The target is a polymerase nucleotidyl transferase domain-containing protein from Polyporales.

Target sequence: MTRSPTYAEICEVADKAVSIFSDNGYESCLFGSTACALYGVSRCPNDVDLVVLVDEDTEYLKRLLTEENENFYLVRSRNRNANYEVLWYELPPTRRGGSRECKVDILIPGGDLGIPDIPHSYIKRRNGLPVIPPLPLLLMKLQGWTDHRNSSRRDFQEKQYVDVEDIEEMLTIVCNTGTHINSRSLTWLPDDFVSAAQEHVYEYVEEFPQSAMEWEALGFESQELPPKVYKRNPSQKVPITDRRTQLPHGNM

Starting nanobody, numbered sequentially along the chain: QVQLVESGGGSVQPGGSLRLSCVVSGYTFGIYAIGWFRQVPGKGLEWVSGIFIITGNTYYADSVKGRFTISQDNAKNTVYLQMNSLKPEDTAMYYCAAKDTGDSGYRVTDYWGKGTQVTVSS

Here is the predicted structure of the unmutated complex.
């Protein structure tokens, strides 16, 4: 047994958190790598990622969990300038008595991540758990890839490679559902969220042109439109043919 | 394994036509999409067109819409790219690629051909 949570343990922690929020009148759904795994992405998440669909202080929401279940606990951030605590869930120890824990990320709509507020009727369920719909989930993973890739911090930049693995699998999964960005079930997405996603798709396809037809099938343009004015950033780079990514992938 | 072999490349004058073929062989059970890509030496890989095998839905890059047509012949395990009204900027090495989930249904592998050269010049 490793120190990392198993998939079953991730689902159990998620269920406990969702149930506590529901019992207190809060609706929530899973997102991030937890939601990806519930849709069938092969990577097992290390954390539980949960958005609570309310305009409330996330520190209050974390404390609510600790008050309702003793296995939830808070630890001060290692960043001494941070005004937040990190929420953990105590897992059963290893057979040799080693301690185990699962990080629990609690977020609300909006904020720095721009999480869309999901209407109740569009929350999906997988394995009995509430989950963000699959196309918005993919677009948030894509936003995450863009943010990590463009970060000044090296530890964040390293996350882009895991993001790509998740995005590749999520693209296949979402395309197989027949979902399209213009579907009536997605008209609740804010226009600025969809516009930002289109820009992220341009950047992703420039790096991974093999993904182009899947984005097209989902209703996105795979190649940047001609510039309207000086706002367009004309690209002279050859991103896929540098020495590290020499094409074609099947022959690489 | 999946193997792809392109053919039909060659030299043609501007305004001419060529038809590329991509013959797919091997274990094709999990193949769900086939695409055409092109590359000019020193430039990045550019997606040109694609087809989803099960639905038959087709997609095109803006640079080739109205001029290129992708189609499939399932009896021959072949995908075609009909290229009309060719321009000098269409000059490139053309590759076909297949997206394959194998037996898993979710883990994607891209298989690539070795390419066929298209040259459009007067």
């Amino acid at each position: 047994m490793t120190r990392s949570p198993t998939y079953a343990e991730i689902c159990e922690v998620a269920d406990k958190a969702v149930s506590i929020f529901s019992d207190n009148g809060y609706e929530s759904c899973l997102f991030g790598s937890t939601a990806c795994a519930l849709y069938g992405v092969s990577r097992c998440p290390n954390d539980v990622d949960l958005v609570v669909l309310v305009d409330e202080d996330t520190e209050y929401l974390k404390r609510l969990l600790t008050e309702e279940n003793e296995n939830f606990y808070l630890v001060r951030s290692r960043n001494r300038n941070a005004n937040y605590e990190v929420l953990w869930y105590e897992l059963p120890p290893t057979r040799r008595g080693g301690s185990r824990e699962c990080k629990v990320d609690i977020l609300i709509p909006g904020g720095d991540l721009g999480i869309p507020d999901i209407p109740h009727s569009y929350i999906k369920r997988r394995n009995g758990l509430p989950v963000i719909p699959p196309l918005p989930l993919l677009l948030m993973k894509l936003q995450g890839w863009t943010d990590h890739r463009n970060s000044s911090r090296r530890d964040f930049q390293e996350k882009q490679y895991v993001d790509v693995e998740d995005i590749e699998e999520m693209l296949t999964i979402v395309c197989n559902t027949g979902t399209h960005i213009n579907s009536r079930s997605l008209t609740w997405l804010p226009d600025d969220f969809v516009s930002a996603a289109q820009e992220h798709v341009y950047e992703y396809v420039e790096e991974f042109p093999q993904s182009a037809m899947e984005w097209e099938a989902l209703g996105f343009e795979s190649q940047e439109l001609p510039p309207k004015v000086y706002k367009r950033n004309p690209s002279q780079k050859v991103p896929i043919t540098d020495r590290r990514t020499q094409l074609p992938h099947g022959n690489m | 394994q999946v193997q792809l072999v392109e053919s039909g490349g060659g030299s043609v004058q501007p305004g001419g036509s060529l038809r590329l073929s991509c013959v797919v062989s091997g274990y094709t059970f999990g193949i769900y999409a086939i695409g055409w890509f092109r590359q000019v030496p020193g430039k990045g890989l550019e997606w040109v067109s694609g087809i989803f095998i099960i639905t038959g839905n087709t997609y095109y890059a803006d640079s080739v819409k109205g001029r290129f047509t992708i189609s499939q012949d399932n009896a021959k395990n072949t995908v075609y790219l009909q290229m009309n009204s060719l321009k000098p900027e269409d000059t490139a090495m053309y590759y076909c690629a297949a997206k394959d989930t194998g037996d898993s249904g979710y883990r994607v592998t891209d298989y690539w051909g070795k390419g066929t050269q298209v040259t459009v010049s007067s």

All structures here are computed rather than measured, as is every verdict on whether a mutation strengthens, weakens or preserves binding.

We begin with p.Asp110Tyr in the binder's CDR3, where the aspartate only grazes the target's Gln210. Predicted affinity is higher than for the starting design, so this variant becomes the reference. Tyr110 rests against Gln210 and hydrogen-bonds to the target's Glu168, while the binder moves and its Trp112 leaves Gln210. Replacing a negative charge with a hydrogen-bond donor probably suits this acidic surface.

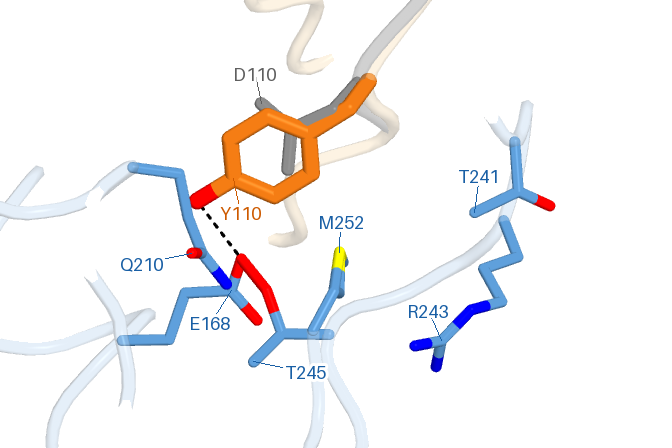
Close-up of p.Asp110Tyr near target Glu168 and Gln210, with the old binder overlaid on the new pose (old side chain gray, new one orange, target residues blue). Throughout, dashed lines are the polar contacts of just the one model drawn; the text counts only contacts that most of the models share.

Next, p.Ile34Leu is paired with p.Tyr106Phe. Ile34 in CDR1 brushes target Met213, and Tyr106 in CDR3 lies against target Ser42, Glu169 and Ile173. The variant is predicted to bind about as well as the reference, which stays. Leu34 has no steady contact, and Phe106 keeps Glu169 and Ile173 while exchanging Ser42 for Gly40. The hydroxyl at 106 appears dispensable.

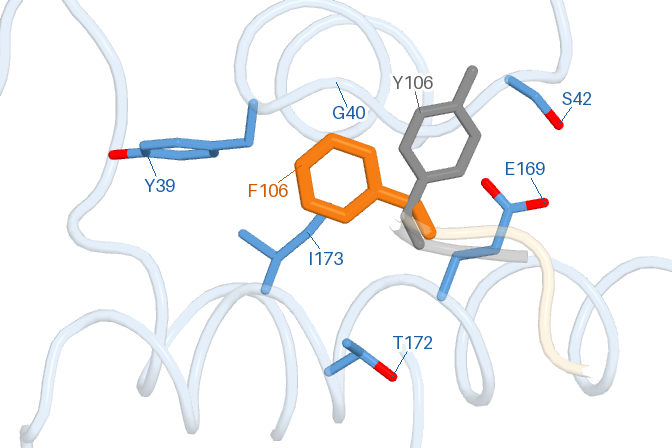
Close-up of p.Tyr106Phe with target Gly40, Ser42, Glu169 and Ile173.

The mutation p.Tyr106Glu replaces the same ring, again against Ser42, Glu169 and Ile173. Computed binding is far weaker. Glu106 only skims Ser42 and Glu169, the pose changes, and binder Arg107 loses its salt bridge to Glu169. Likely causes are repulsion from Glu169 and the loss of nonpolar contact with Ile173.

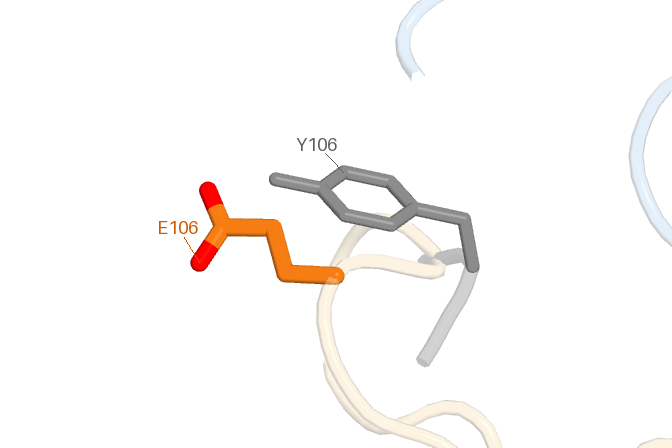
Close-up of p.Tyr106Glu, with the old binder overlaid on the new pose.

With p.Tyr106Ile, that tyrosine gives way to a branched aliphatic residue. The predicted effect is to improve binding, and this becomes the reference. Ile106 sits against Glu169 and Ile173 in an altered pose, although binder Arg107 gives up its hydrogen bond to Ser42 and its salt bridge to Glu169. A compact hydrophobic group may fit here better than either ring.

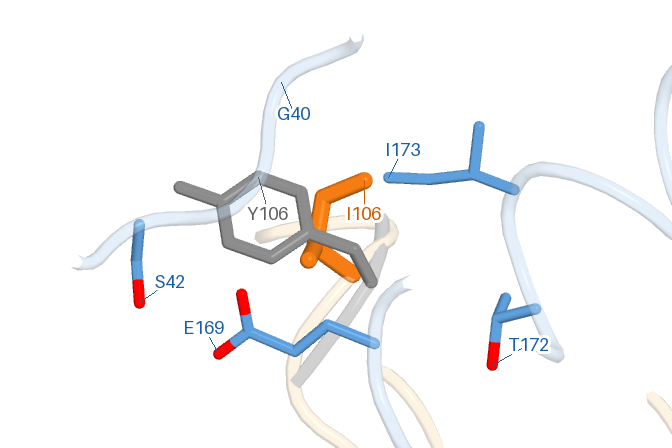
Close-up of p.Tyr106Ile with target Ser42, Glu169 and Ile173.

In CDR1, p.Tyr32Thr changes a residue that hydrogen-bonds to target Glu214. Predicted affinity is similar, and the reference stands. Thr32 finds no lasting partner, but the binder resettles and its Trp112 regains Gln210. Either the hydrogen bond contributes little or the rearrangement makes up for it.

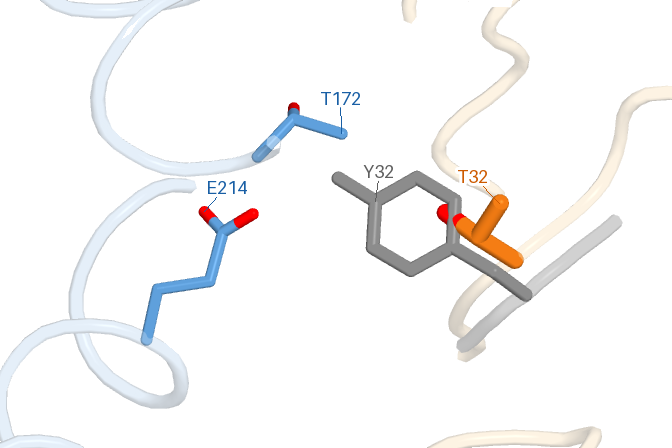
Close-up of p.Tyr32Thr with target Thr172 and Glu214.

Now consider p.Tyr59Phe with p.Gly105Asp. Tyr59 in CDR2 leans on target Glu216 and Ala217, and Gly105 in CDR3 has marginal contact with target Thr172. This variant is a worse binder than the reference in the prediction. Phe59 keeps both partners and Asp105 only brushes Thr172 and Asn176, but the pose moves and binder Ile106 loses Glu169. Added negative charge near an acidic helix is a plausible cause, though the missing hydroxyl at 59 could also matter.

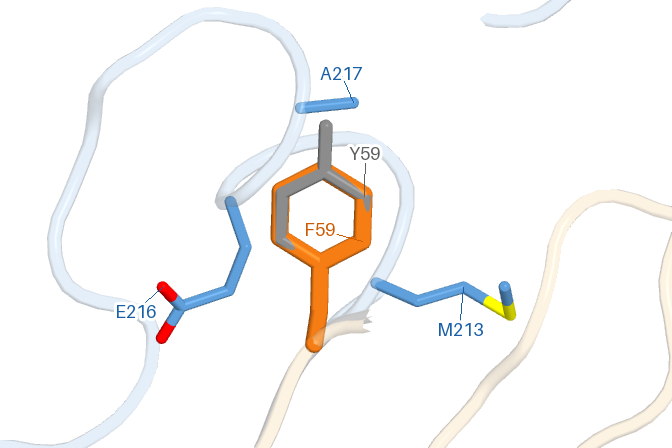
Close-up of p.Tyr59Phe with target Met213, Glu216 and Ala217, the old binder overlaid on the new pose.

Another variant combines p.Gly50Tyr and p.Lys99Thr. Gly50 in CDR2 grazes target Met213. Lys99 in CDR3 contacts Met213, forms a salt bridge with Glu214 and hydrogen-bonds to the Gln210 backbone. Computed binding is far weaker. The complex cannot be modelled reliably, so new contacts are unknown. Losing the lysine's charge, crowding position 50 with a ring, or both could be responsible.

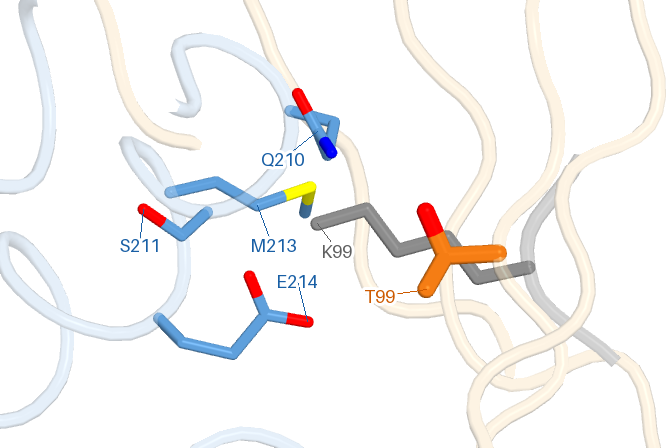
Close-up of p.Lys99Thr with target Gln210, Met213 and Glu214, the variant overlaid on the earlier design's pose.

Take p.Ile54Ser together with p.Val108Tyr. Ile54 in CDR2 has no steady contact, and Val108 in CDR3 just reaches target Glu168 and Thr172. The pair is predicted to improve binding, and both mutations enter the reference. Ser54 also lacks a partner, whereas Tyr108 lies along Glu165, Glu168 and Glu169 and hydrogen-bonds to Glu165. In the adjusted pose, Glu168 gains a salt bridge from binder Lys99 and a hydrogen bond from binder Tyr110. These contacts point toward position 108, but neither mutation is tested alone.

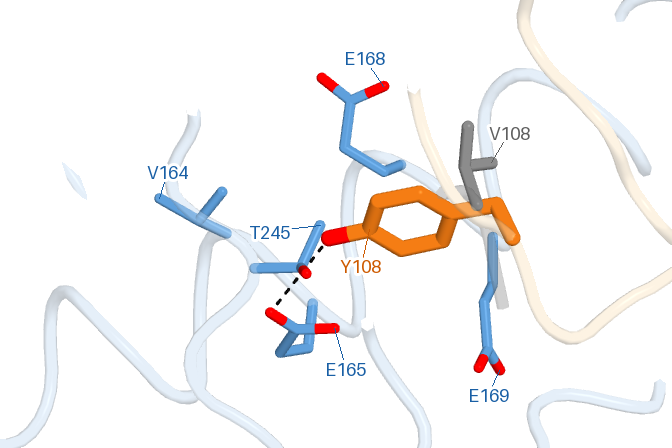
Close-up of p.Val108Tyr with target Glu165, Glu168 and Glu169, the old binder overlaid on the new pose.

The mutation p.Gly50Ser adds a small side chain where the glycine grazes target Met213. Predicted affinity is similar, so the reference keeps its glycine. Ser50 and binder Phe37 now press on Met213, while binder Tyr59 loses Met213 and Glu216. There seems to be room for a serine, with gains and losses roughly cancelling.

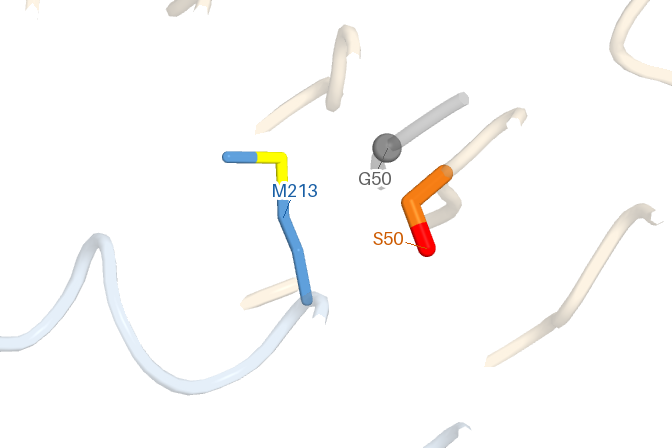
Close-up of p.Gly50Ser with target Met213.

In p.Tyr108Ser, the residue replaced is the ring that spans target Glu165, Glu168 and Glu169. The variant is expected to be as good a binder as the reference, which is retained. Ser108 touches and hydrogen-bonds to Glu168, while binder Lys99 loses its salt bridge and Tyr110 its hydrogen bond to that glutamate. A hydroxyl that can bond to a carboxylate may matter more at 108 than ring size.

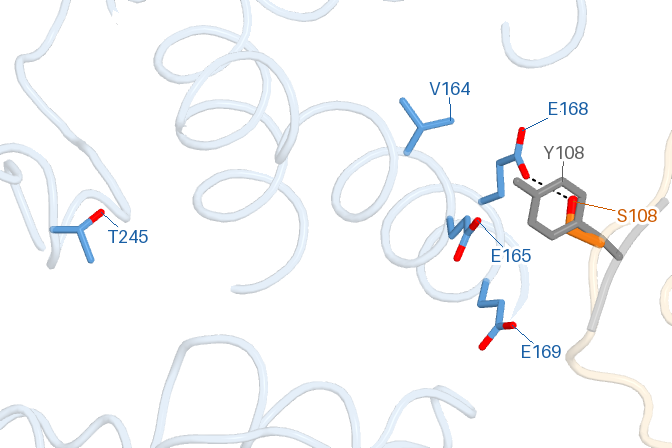
Close-up of p.Tyr108Ser with target Glu165, Glu168 and Glu169.

We turn to p.Ile51Phe with p.Tyr111Leu. Ile51 in CDR2 brushes target Met213, and Tyr111 in CDR3 has no regular partner. Computed binding is weaker. Neither replacement adds a contact, but the binder repositions, its Tyr32 losing Glu214 and its Phe37 losing target Pro209. The effect is probably indirect, perhaps through loop shape, and cannot be assigned to either mutation.

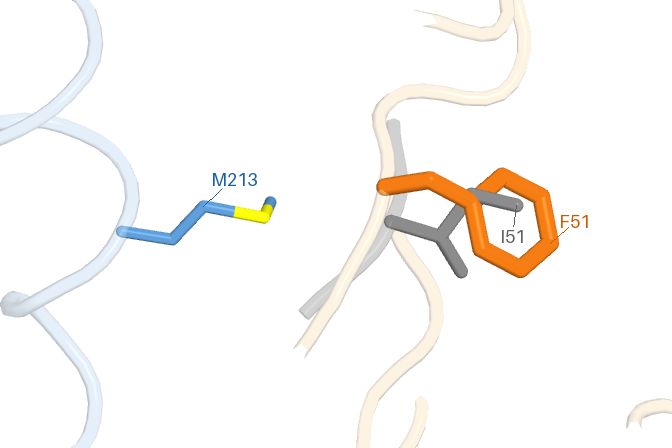
Close-up of p.Ile51Phe with target Met213.

Within CDR3, p.Ile106Gln is joined by p.Thr109Tyr. Ile106 rests on target Glu169 and Ile173, while Thr109 makes no steady contact. The predicted effect is to reduce binding. Gln106 moves to Ser42, Tyr109 finds no partner, and in the changed pose binder Tyr108 loses Glu165. This fits a preference for nonpolar contact with Ile173, although Tyr109 may share the blame.

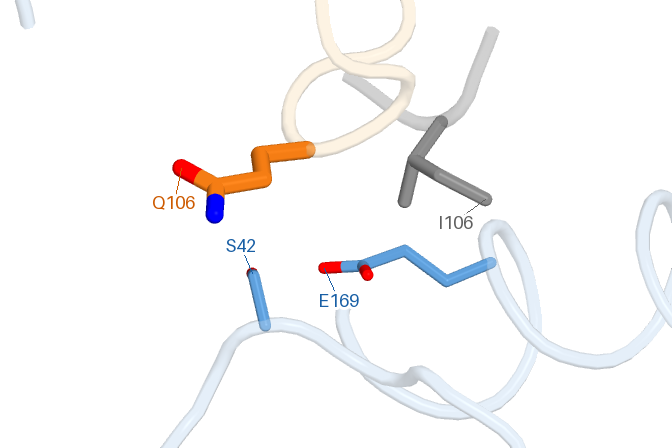
Close-up of p.Ile106Gln with target Ser42 and Glu169, the old binder overlaid on the new pose.

The pair p.Thr109Leu and p.Tyr110Lys alters that unengaged threonine and its neighbor, which contacts target Gln210 and hydrogen-bonds to Glu168. Predicted affinity is far lower. Leu109 reaches Gln210, but Lys110 holds nothing steadily, and the displaced binder loses the contacts of its framework Phe37 and Leu45 with Pro209. Losing the tyrosine is the likelier cause, though it is not isolated.

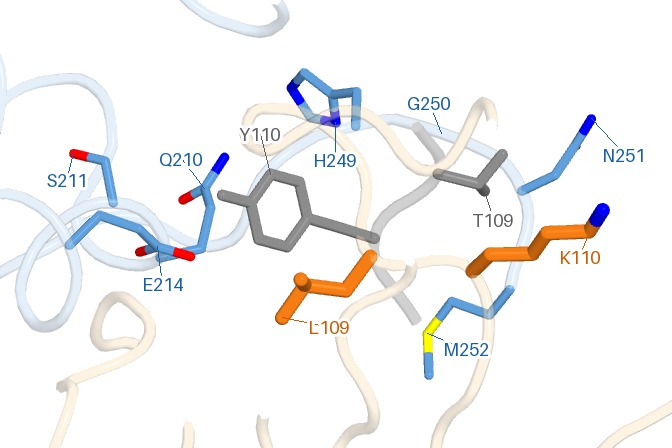
Close-up of p.Tyr110Lys and p.Thr109Leu with target Gln210, Ser211 and Glu214.

On its own, p.Ile51Ala shortens the CDR2 residue that brushes target Met213. The variant is modelled as a worse binder than the reference. Ala51 still just reaches Met213, yet elsewhere binder Phe37 loses Pro209, Lys99 its bridge to Glu168, and Ile106 its contact with Glu169. The position's own contacts do not explain this, so isoleucine may support the binder's fold.

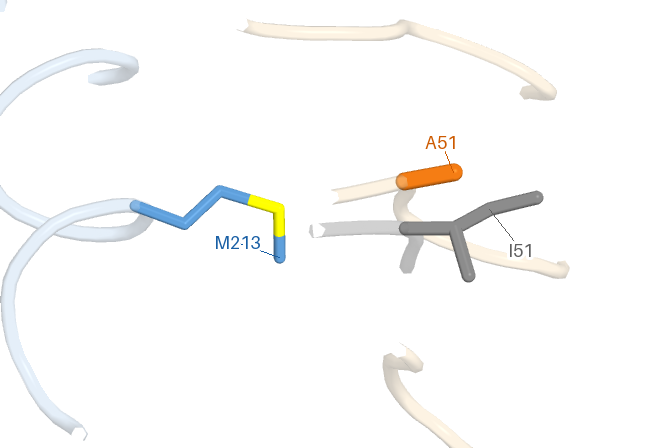
Close-up of p.Ile51Ala with target Met213.

With p.Tyr108Arg, a positive charge replaces the ring that lies along the target's glutamates and hydrogen-bonds to Glu165. Computed binding is weaker. Arg108 lies against Glu168 and Glu169 without a salt bridge or hydrogen bond, and binder Ile106 loses Glu169. Opposite charge alone seems insufficient, since tyrosine and serine each place a hydrogen bond and arginine does not.

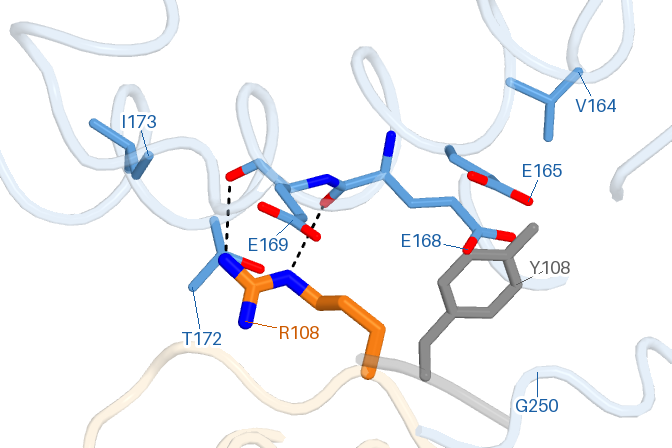
Close-up of p.Tyr108Arg with target Glu165, Glu168 and Glu169.

The best design overall carries p.Ile54Ser, p.Tyr106Ile, p.Val108Tyr and p.Asp110Tyr. Its interface is modelled with confidence, and it is predicted to bind far better than the starting nanobody.

Final sequence: QVQLVESGGGSVQPGGSLRLSCVVSGYTFGIYAIGWFRQVPGKGLEWVSGIFISTGNTYYADSVKGRFTISQDNAKNTVYLQMNSLKPEDTAMYYCAAKDTGDSGIRYTYYWGKGTQVTVSS

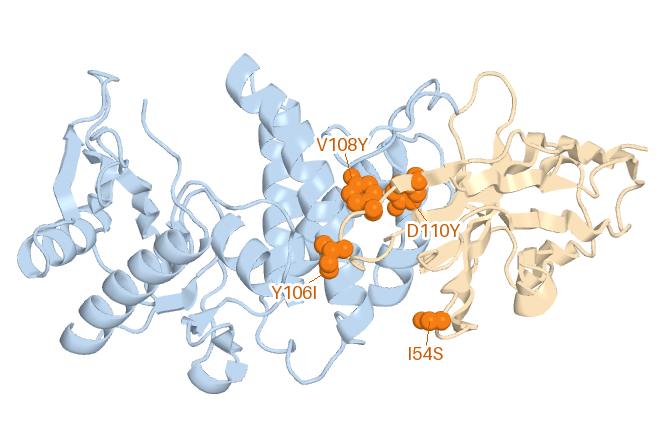
The whole final complex, with the target pale blue, the binder pale orange and the side chains that differ from the start as orange spheres.

Against the target's acidic helix, the predictions favor a compact hydrophobic residue at binder position 106 for Ile173, a hydroxyl-bearing tyrosine or serine at 108 for Glu165 or Glu168, and tyrosine at 110 between Glu168 and Gln210. They also support keeping Lys99, which bridges Glu168 and Glu214, although it is never changed alone.

Along the target's Pro209 to Ala217, the modelled interface relies on binder Phe37, Leu45, Trp47, Phe52, Tyr59 and Trp112, large hydrophobic or aromatic residues that mostly go untested. The predictions favor isoleucine at 51 and accept glycine or serine at 50. They argue against acidic residues at 106 and 110, and against assuming that arginine at 108 or lysine at 110 will help simply because the target is acidic.